# Lecture notes: a minibinder against a transglycosylase SLT domain from Halomonas

The target is a transglycosylase SLT domain-containing protein from Halomonas; the chain used here may be one domain of it. Such domains typically cut the glycan strands of bacterial cell walls.

Target sequence: MRQWAARMHAPLSRFISDAGQRDALLTRLYQEARLAGLPPSLILALIEVESAFRPDAVSSAGATGLMQIMPFWVAELGLPIDDLTDPHRNLRYGCTILAHYLAVESGDFTRALARYNGSLGNTWYPERVLRVWQSAWR

The binder is a 63-residue minibinder, and these notes follow it through a series of edits, each made on the best design so far, called the working design.

Starting design: DAFVRVRDFFVGISPILSREQGDDFVRVYRKLLAVDLSDPEKRAIVLREMRDVIRRFLYSEPN

In silico complex, binder last:
């Protein structure tokens, strides 16, 4: 974890200038990705594509925060309303949702990412996330 | 419709549950397979129990 976080500080500095904030994010993100059985660097790539690391990002469709969580997940799962701009809650939900899709797709990251974006049958989103993963977040 | 989406989510997160959470998962999963889901009262109970398992995971502490 510490060696990985040390490597990720440089590419993350493009989005987050404060070293303490980068360290806090990398620490929690690593924990959440590993809990969900996901590669931590993939989650970094997904966040870059989804929100450019803005925890307050809201799309026109209501997708919110680091991993762009749609509010219907909170309602559909019968959960109390959470602050989707809270990075810790956002990471838990996003990693859990992606892990669920990965299980549905029998470990196929391309198809799981397409489901995550709502674009199953279209490869532009998975290709973008995978390219960002390979180029920026190794 | 909600039942199907929640069921798919419930099954999909089983690989990432802890041992303690897995015990609850197995108990609810056995009900999912055994009860008559055309009975709306039994269906509602299983839906609530699946949501409870998901919720306990989502609000658990990371380690």
């Amino acid at each position: 974890m510490r060696q990985w976080a040390a490597r990720m500080h440089a590419p993350l500095s493009r989005f987050i200038s404060d070293a303490g904030q980068r360290d806090a994010l990398l620490t929690r993100l690593y924990q959440e990705a590993r809990l969900a059985g996901l590669p931590p660097s993939l989650i970094l790539a997904l966040i870059e594509v989804e929100s450019a690391f803005r925890p307050d990002a809201v799309s026109s469709a209501g997708a919110t925060g680091l991993m762009q969580i749609m509010p219907f997940w909170v309602a559909e799962l019968g959960l109390p309303i959470d602050d989707l701009t809270d990075p810790h809650r956002n990471l838990r939900y996003g990693c859990t949702i992606l892990a669920h899709y990965l299980a549905v797709e029998s470990g196929d990251f391309t198809r799981a990412l397409a489901r995550y974006n709502g674009s199953l049958g279209n490869t532009w989103y998975p290709e973008r996330v995978l390219r960002v993963w390979q180029s920026a977040w190794r | 419709d909600a039942f199907v989406r929640v069921r798919d989510f419930f099954v999909g997160i089983s690989p990432i549950l802890s041992r303690e959470q897995g015990d609850d998962f197995v108990r609810v999963y056995r009900k999912l397979l055994a009860v008559d889901l055309s009975d709306p009262e039994k269906r509602a109970i299983v839906l609530r129990e699946m949501r409870d398992v998901i919720r306990r995971f989502l609000y658990s502490e990371p380690n």

Every complex structure here was predicted by computer, and binding was judged from those predictions, with nothing measured in a laboratory.

The starting design sat on the target mainly through its helices 1 and 3. From helix 1, the binder's F9 packed against the target's W73, L77, T96, I97 and H100, while R5 formed a salt bridge with E76. From helix 3, F57 packed on L35, R92 and T96, and L58 on L79, Y93 and T96. I54 and R51 both touched L77. Near the chain's end, Y59 reached P80, R89 and Y93, and S60 hydrogen-bonded to R92. The target's surface here is mixed: greasy and aromatic residues lie close to charged ones, notably E76, R89 and R92.

1. The first variant carried the edit F9L, in helix 1. It was predicted to bind about as well as the starting design, which remained the working design. F9 had packed on the target's W73, L77, T96, I97 and H100; L9 kept only W73 and H100. Elsewhere, L58 lost its contact with L79, and Y59 its hydrogen bond to Y93. Leucine is smaller than phenylalanine but still hydrophobic, which may be why the change cost so little.

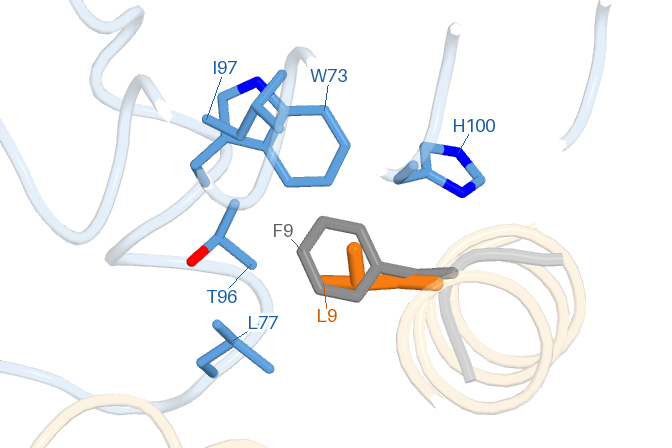
Close-up of F9L, with the old side chain in gray, the new one in orange and the target's W73, L77, T96, I97 and H100 in blue. In every panel, a dashed line is a polar contact in that particular model; some don't hold up in repeat predictions, and the text doesn't count them.

2. The next variant combined F9S in helix 1 with L58Q in helix 3. It was predicted to bind much more weakly, and the working design stayed as it was. F9 and L58 had both packed on T96, with F9 also covering W73 and L58 covering L79 and Y93. Neither new side chain could be placed with confidence. Both edits put polar groups where hydrophobic ones had been, a likely source of the loss, but the pair cannot show how much each contributed.

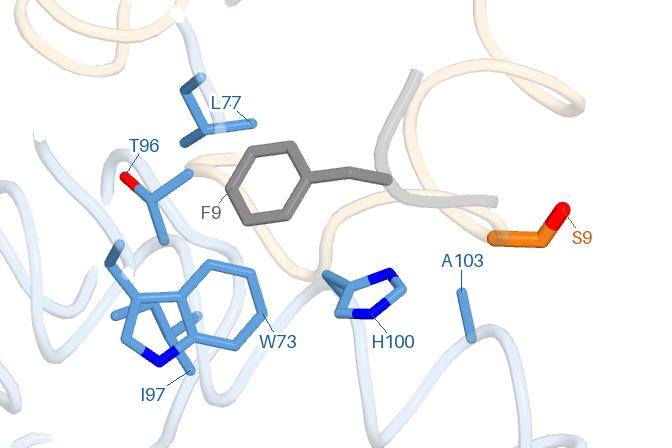
Close-up of F9S, laid onto the earlier design's pose, near the target's W73, L77, T96, I97, H100 and A103.

3. This variant had one edit, L58Y, in helix 3. A large predicted loss followed, so L58 was kept. That leucine had packed on the target's L79, Y93 and T96, while its backbone hydrogen-bonded to R89 and R92. The position of Y58 was too uncertain to read any contacts from it. Tyrosine is bulkier than leucine and carries a hydroxyl, so it may simply have fitted poorly among these neighbors.

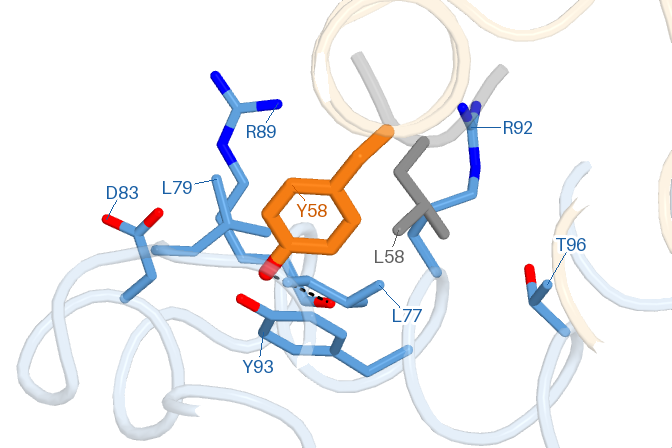
Close-up of L58Y, with the target's L77, L79, D83, R89, R92, Y93 and T96.

4. Two helix 3 edits came together here: L47Y and Y59L. The variant was predicted to bind better and became the working design, carrying both edits forward. L47 had made no steady contact, whereas Y47 hydrogen-bonded to the target's E76. Y59 had packed on P80 and R89 and hydrogen-bonded to Y93; L59 packed on L79 and P80, with a backbone hydrogen bond to R89. V6 now touched E76, but R51 lost its side-chain hydrogen bond to the backbone of E76, and L58 its backbone bond to R89. A polar tyrosine near a charged glutamate and a leucine among hydrophobic residues both seem reasonable, though the gain cannot be divided between them.

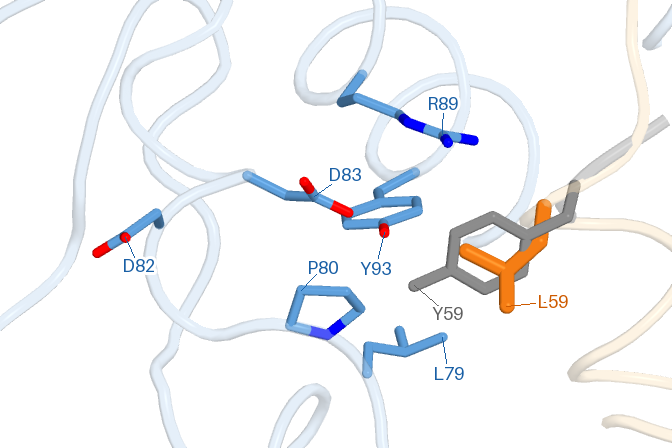
Close-up of Y59L, with the target's L79, P80, D82, D83, R89 and Y93.

5. Here the edit was I13F, in helix 1. The variant was predicted to bind much more weakly, and I13 stayed. The isoleucine had been only loosely in contact with the target's T96 and H100. F13 packed on T96 but lost H100, and the neighboring F9 no longer reached L77. The larger ring may have crowded this part of the interface, so that one firmer contact came at the expense of others.

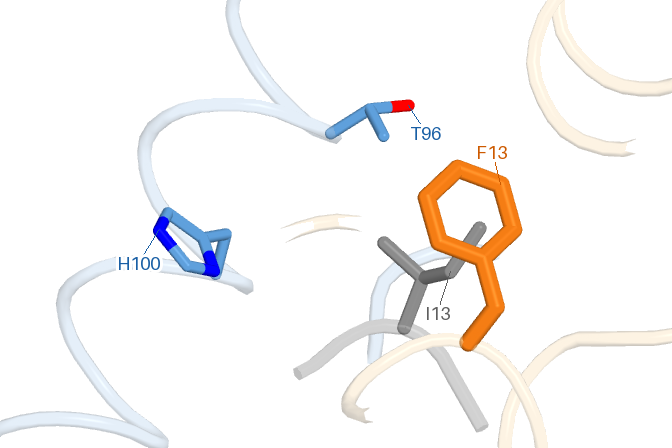
Close-up of I13F, with the target's T96 and H100.

6. The edit Y47M returned to a helix 3 position already changed once. It was expected to hurt binding badly, and Y47 was retained. The tyrosine's hydrogen bond to the target's E76 disappeared, and M47 made no steady contact in its place. R5 gained packing on E76, and R51 a side-chain hydrogen bond to that residue's backbone, yet these did not make up the difference. Methionine's side chain cannot offer the hydrogen bond that tyrosine's hydroxyl can, a probable part of the loss.

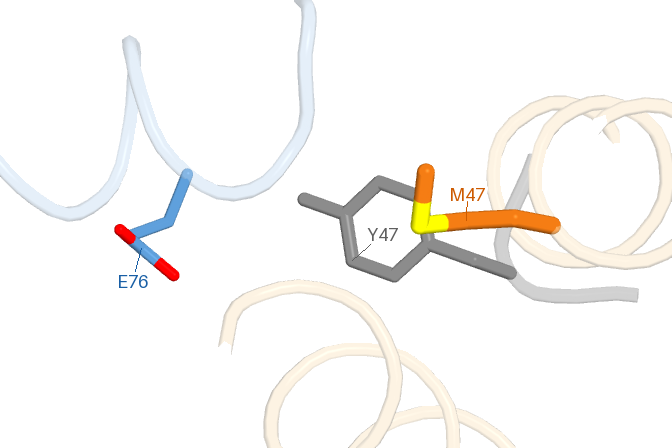
Close-up of Y47M, with the target's E76.

7. Next came I54Q, also in helix 3. The predicted result was a large loss, leaving the working design unchanged. I54 had packed on the target's L77, but Q54 had no reliably predicted position. Glutamine is polar, and burying it against a leucine probably costs more than it returns.

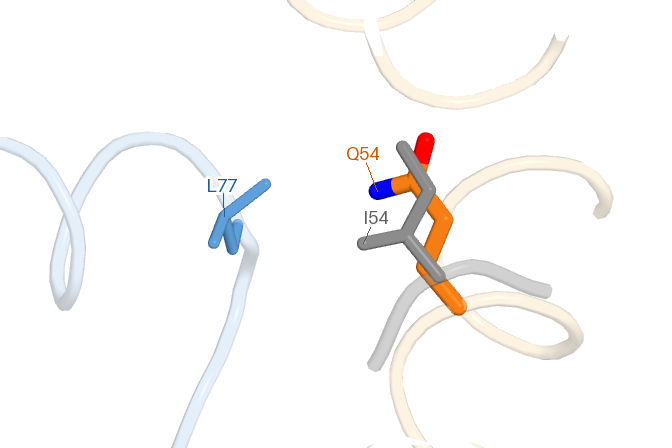
Close-up of I54Q, with the target's L77.

8. The same position was then given methionine, I54M. This variant, too, was predicted to bind much more weakly, and I54 remained. M54 still packed on the target's L77, and L58 even gained a backbone hydrogen bond to R89. The listed contacts therefore do not explain the drop. Methionine is hydrophobic but more flexible than isoleucine, which might matter here.

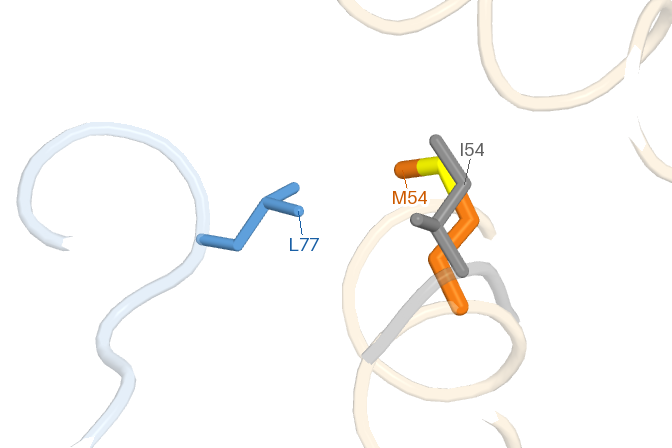
Close-up of I54M, with the target's L77.

9. Position 47 was revisited with Y47N. Binding was predicted to be weaker, so the tyrosine stayed in the working design. N47 lost the hydrogen bond to the target's E76 and made no steady contact of its own, while R55 gained a side-chain hydrogen bond to the backbone of L77. Asparagine is polar, but much shorter than tyrosine, and may not have reached the glutamate.

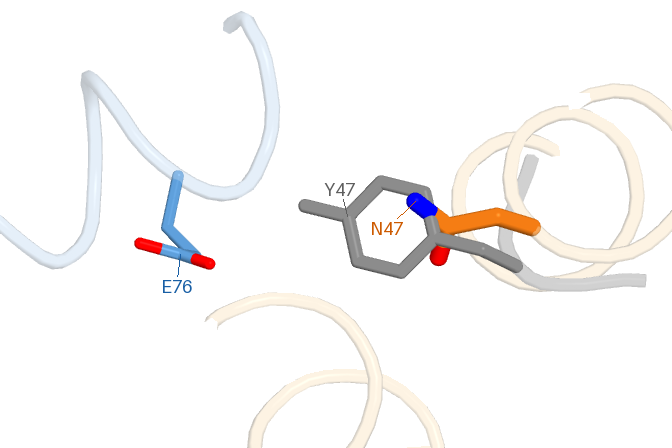
Close-up of Y47N, with the target's E76.

10. This variant carried L59D, near the end of helix 3. It was predicted to bind far worse, and L59 was kept. D59 formed a salt bridge with the target's R89 but gave up packing on L79 and P80. R51 regained a side-chain hydrogen bond to the backbone of E76, and L58 a backbone bond to R89; against that, V6 and Y47 lost their contacts with E76, and R51 its packing on L77. One new charge pair apparently could not pay for the lost hydrophobic contact.

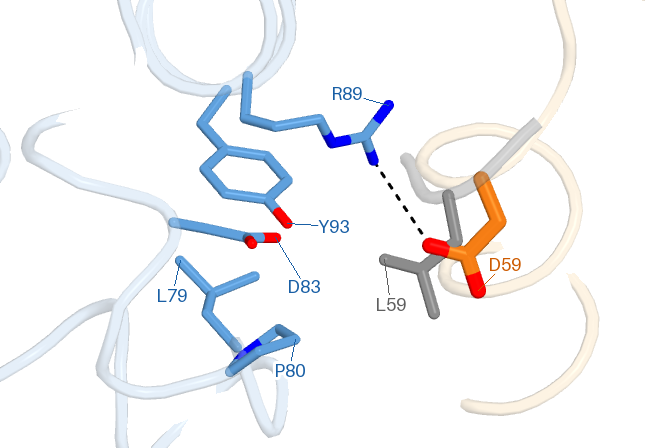
Close-up of L59D, with the target's L79, P80, D83, R89 and Y93.

11. In helix 1, the edit I13V was tried. Despite its small size, it brought a large predicted loss, and I13 stayed in place. The isoleucine had made light contact with the target's T96 and H100; V13 kept only a light contact with T96. Valine is slightly smaller, but so small a change in contact does not account for so large an effect.

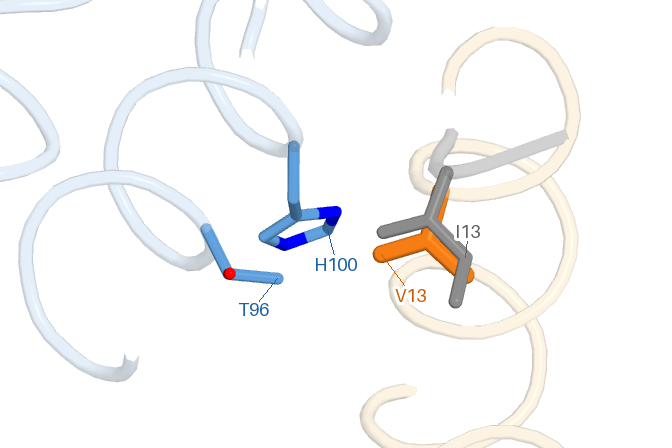
Close-up of I13V, with the target's T96 and H100.

12. The edit G12N fell one position earlier in the same helix. The variant was predicted to bind more tightly and became the working design. G12 had lain close to the target's A99, H100 and A103 without firm contact. N12 hydrogen-bonded to H100 and packed on H100 and A103. L59 also gained packing on R89, while F9 lost L77. Glycine has no side chain to offer, so a small polar one beside a histidine plausibly helped.

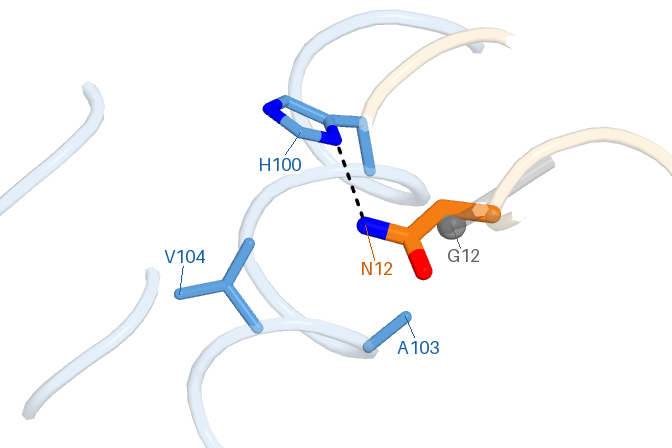
Close-up of G12N, with the target's H100, A103 and V104.

13. R5L replaced a charged residue in helix 1. Predicted binding was essentially unchanged, and the working design kept R5. The arginine's salt bridge with the target's E76 was gone, but L5 packed on W73 and E76. Hydrophobic contact with the tryptophan may have offset the lost charge pairing.

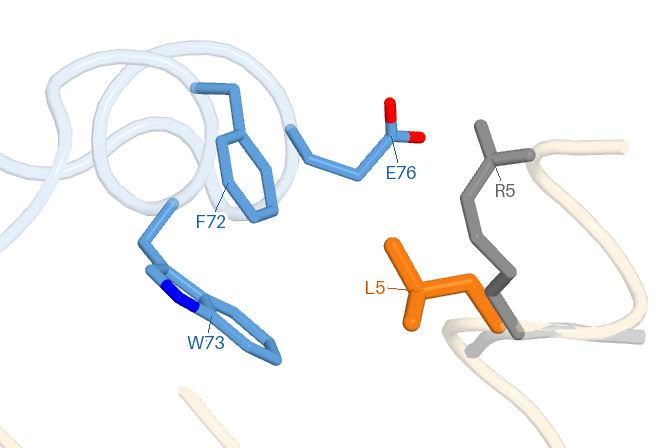
Close-up of R5L, with the target's F72, W73 and E76.

14. Another pair followed: I16N in helix 1 and L58A in helix 3. The variant was predicted to bind much more weakly, and neither edit was kept. I16 had packed on the target's L35 and A36, and L58 on L79, R92, Y93 and T96. Neither replacement had a dependable predicted position. Asparagine is polar and alanine small, so both probably gave up hydrophobic contact, but their shares cannot be separated.

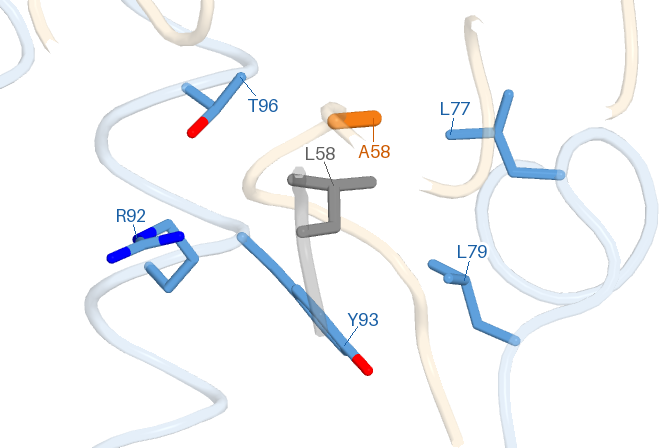
Close-up of L58A, laid onto the earlier design's pose, near the target's L77, L79, R92, Y93 and T96.

15. S18K was an edit toward the end of helix 1. It gave a predicted gain, and K18 entered the working design. Neither S18 nor K18 made a steady contact with the target. The differences lay elsewhere: I13 now packed on T96 and H100, and R19 formed a side-chain hydrogen bond to the backbone of L35, while I16 lost L35 and L59 lost R89. How the lysine might have caused these shifts is not clear from the contacts.

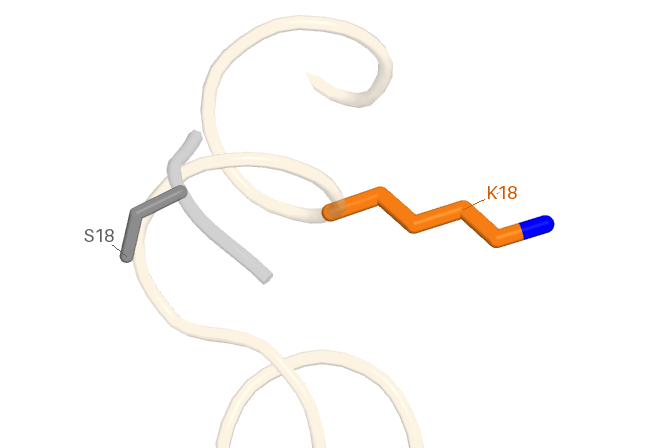
Close-up of S18K, with the old binder laid onto the new pose and no target residue close enough to be drawn.

16. The edit F57I changed an aromatic residue in helix 3. The variant was predicted to bind far more weakly, and F57 was retained. I57 kept the backbone hydrogen bond to the target's R92 but lost the packing on L35, R92 and T96. I16 regained L35, while L58 lost R92. Isoleucine, smaller and without a ring, probably could not cover the same surface.

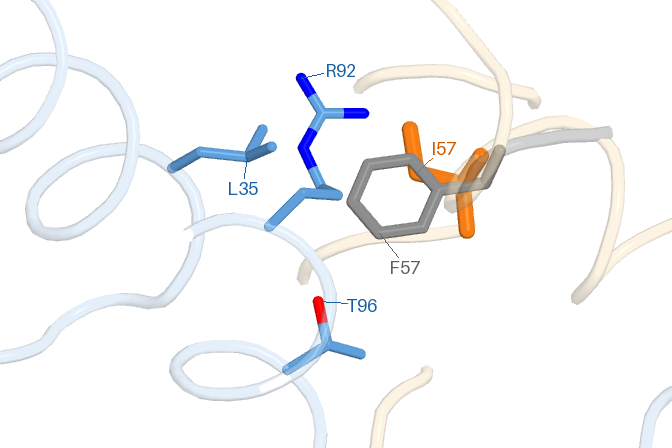
Close-up of F57I, with the target's L35, R92 and T96.

17. R51K exchanged one positively charged side chain for another. No real change in binding was predicted, and R51 stayed. The arginine had packed on the target's L77; K51 came only loosely near E76 and L77. R55 exchanged its side-chain hydrogen bond to the backbone of G78 for packing on L79, and L59 gained R89. The preserved charge may help explain the even result.

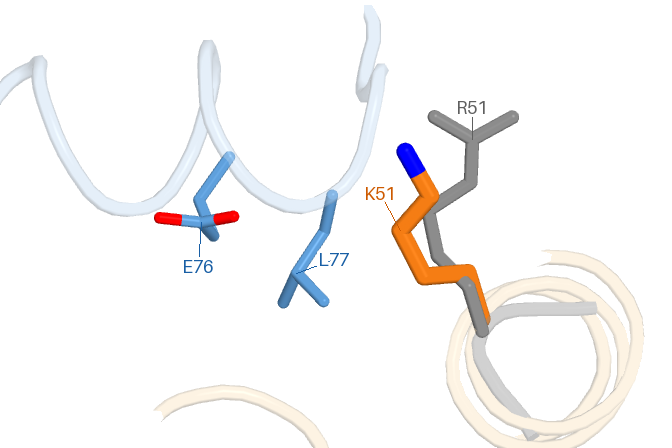
Close-up of R51K, with the target's E76 and L77.

18. The edit N12V put a hydrophobic residue at position 12. It was predicted to bind much more weakly, so N12 stayed in the working design. V12 packed on the target's H100 and V104, but the hydrogen bond to H100 and the contact with A103 were lost. F9 also lost I97, I13 lost T96, and Y47 its hydrogen bond to E76, although R55 gained L79. Valine cannot form the side-chain hydrogen bond that asparagine made, a likely part of the cost.

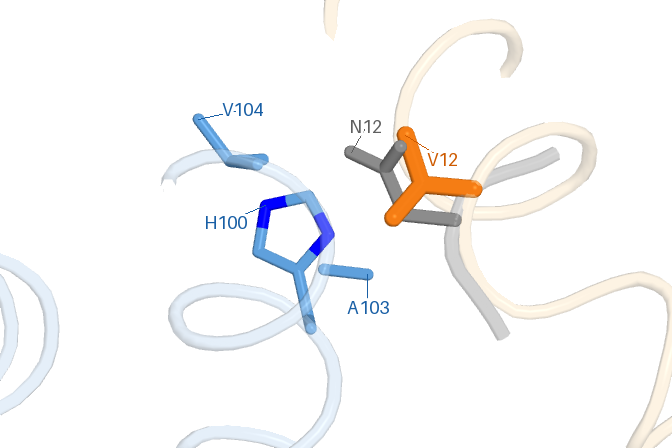
Close-up of N12V, with the target's H100, A103 and V104.

The best design overall was the variant from paragraph 15, which carries L47Y, Y59L, G12N and S18K. It is predicted to bind much more tightly than the starting design.

Final design: DAFVRVRDFFVNISPILKREQGDDFVRVYRKLLAVDLSDPEKRAIVYREMRDVIRRFLLSEPN

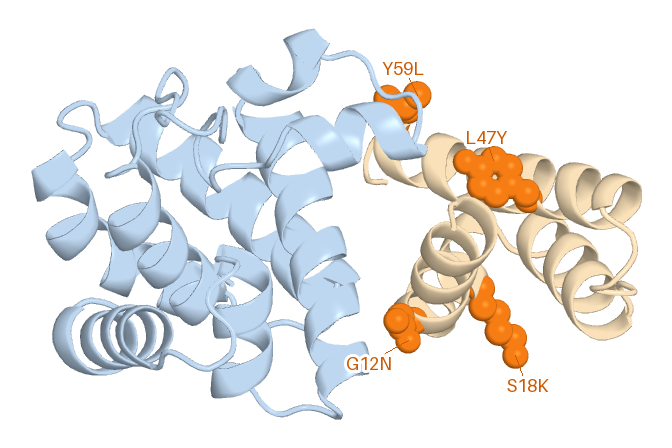
The whole final complex, with the target in pale blue, the binder in pale orange and the side chains that differ from the start shown as orange spheres.

What does this target want from a binder? The predictions favor a hydrophobic core with well-placed polar contacts around it. In helix 3, they favor phenylalanine at 57, for L35, R92 and T96, and isoleucine at 54, against L77; even methionine was predicted to be costly there. Leucine suits 58, beside L79, Y93 and T96. Tyrosine alone was predicted to hurt there, while glutamine and alanine were tried only alongside other edits. In helix 1, isoleucine is favored at 13 over both phenylalanine and valine. At 9, a large hydrophobic residue seems to be enough, since leucine did about as well as phenylalanine.

Among the polar positions, asparagine at 12 is favored near H100 over glycine or valine, and tyrosine at 47 near E76 over methionine or asparagine. Leucine at 59 is favored over aspartate, but its advantage over the original tyrosine is less certain, because that edit arrived with L47Y. Positions 5 and 51 look more tolerant: leucine matched arginine at 5, and lysine matched it at 51. Lysine at 18 is favored over serine for reasons the contacts do not reveal.

The predictions advise against trading hydrophobic packing near L77, L79 and P80 for polar or charged groups, even when a new salt bridge appears. They also caution against assuming that a similar side chain, or a preserved contact, will preserve binding.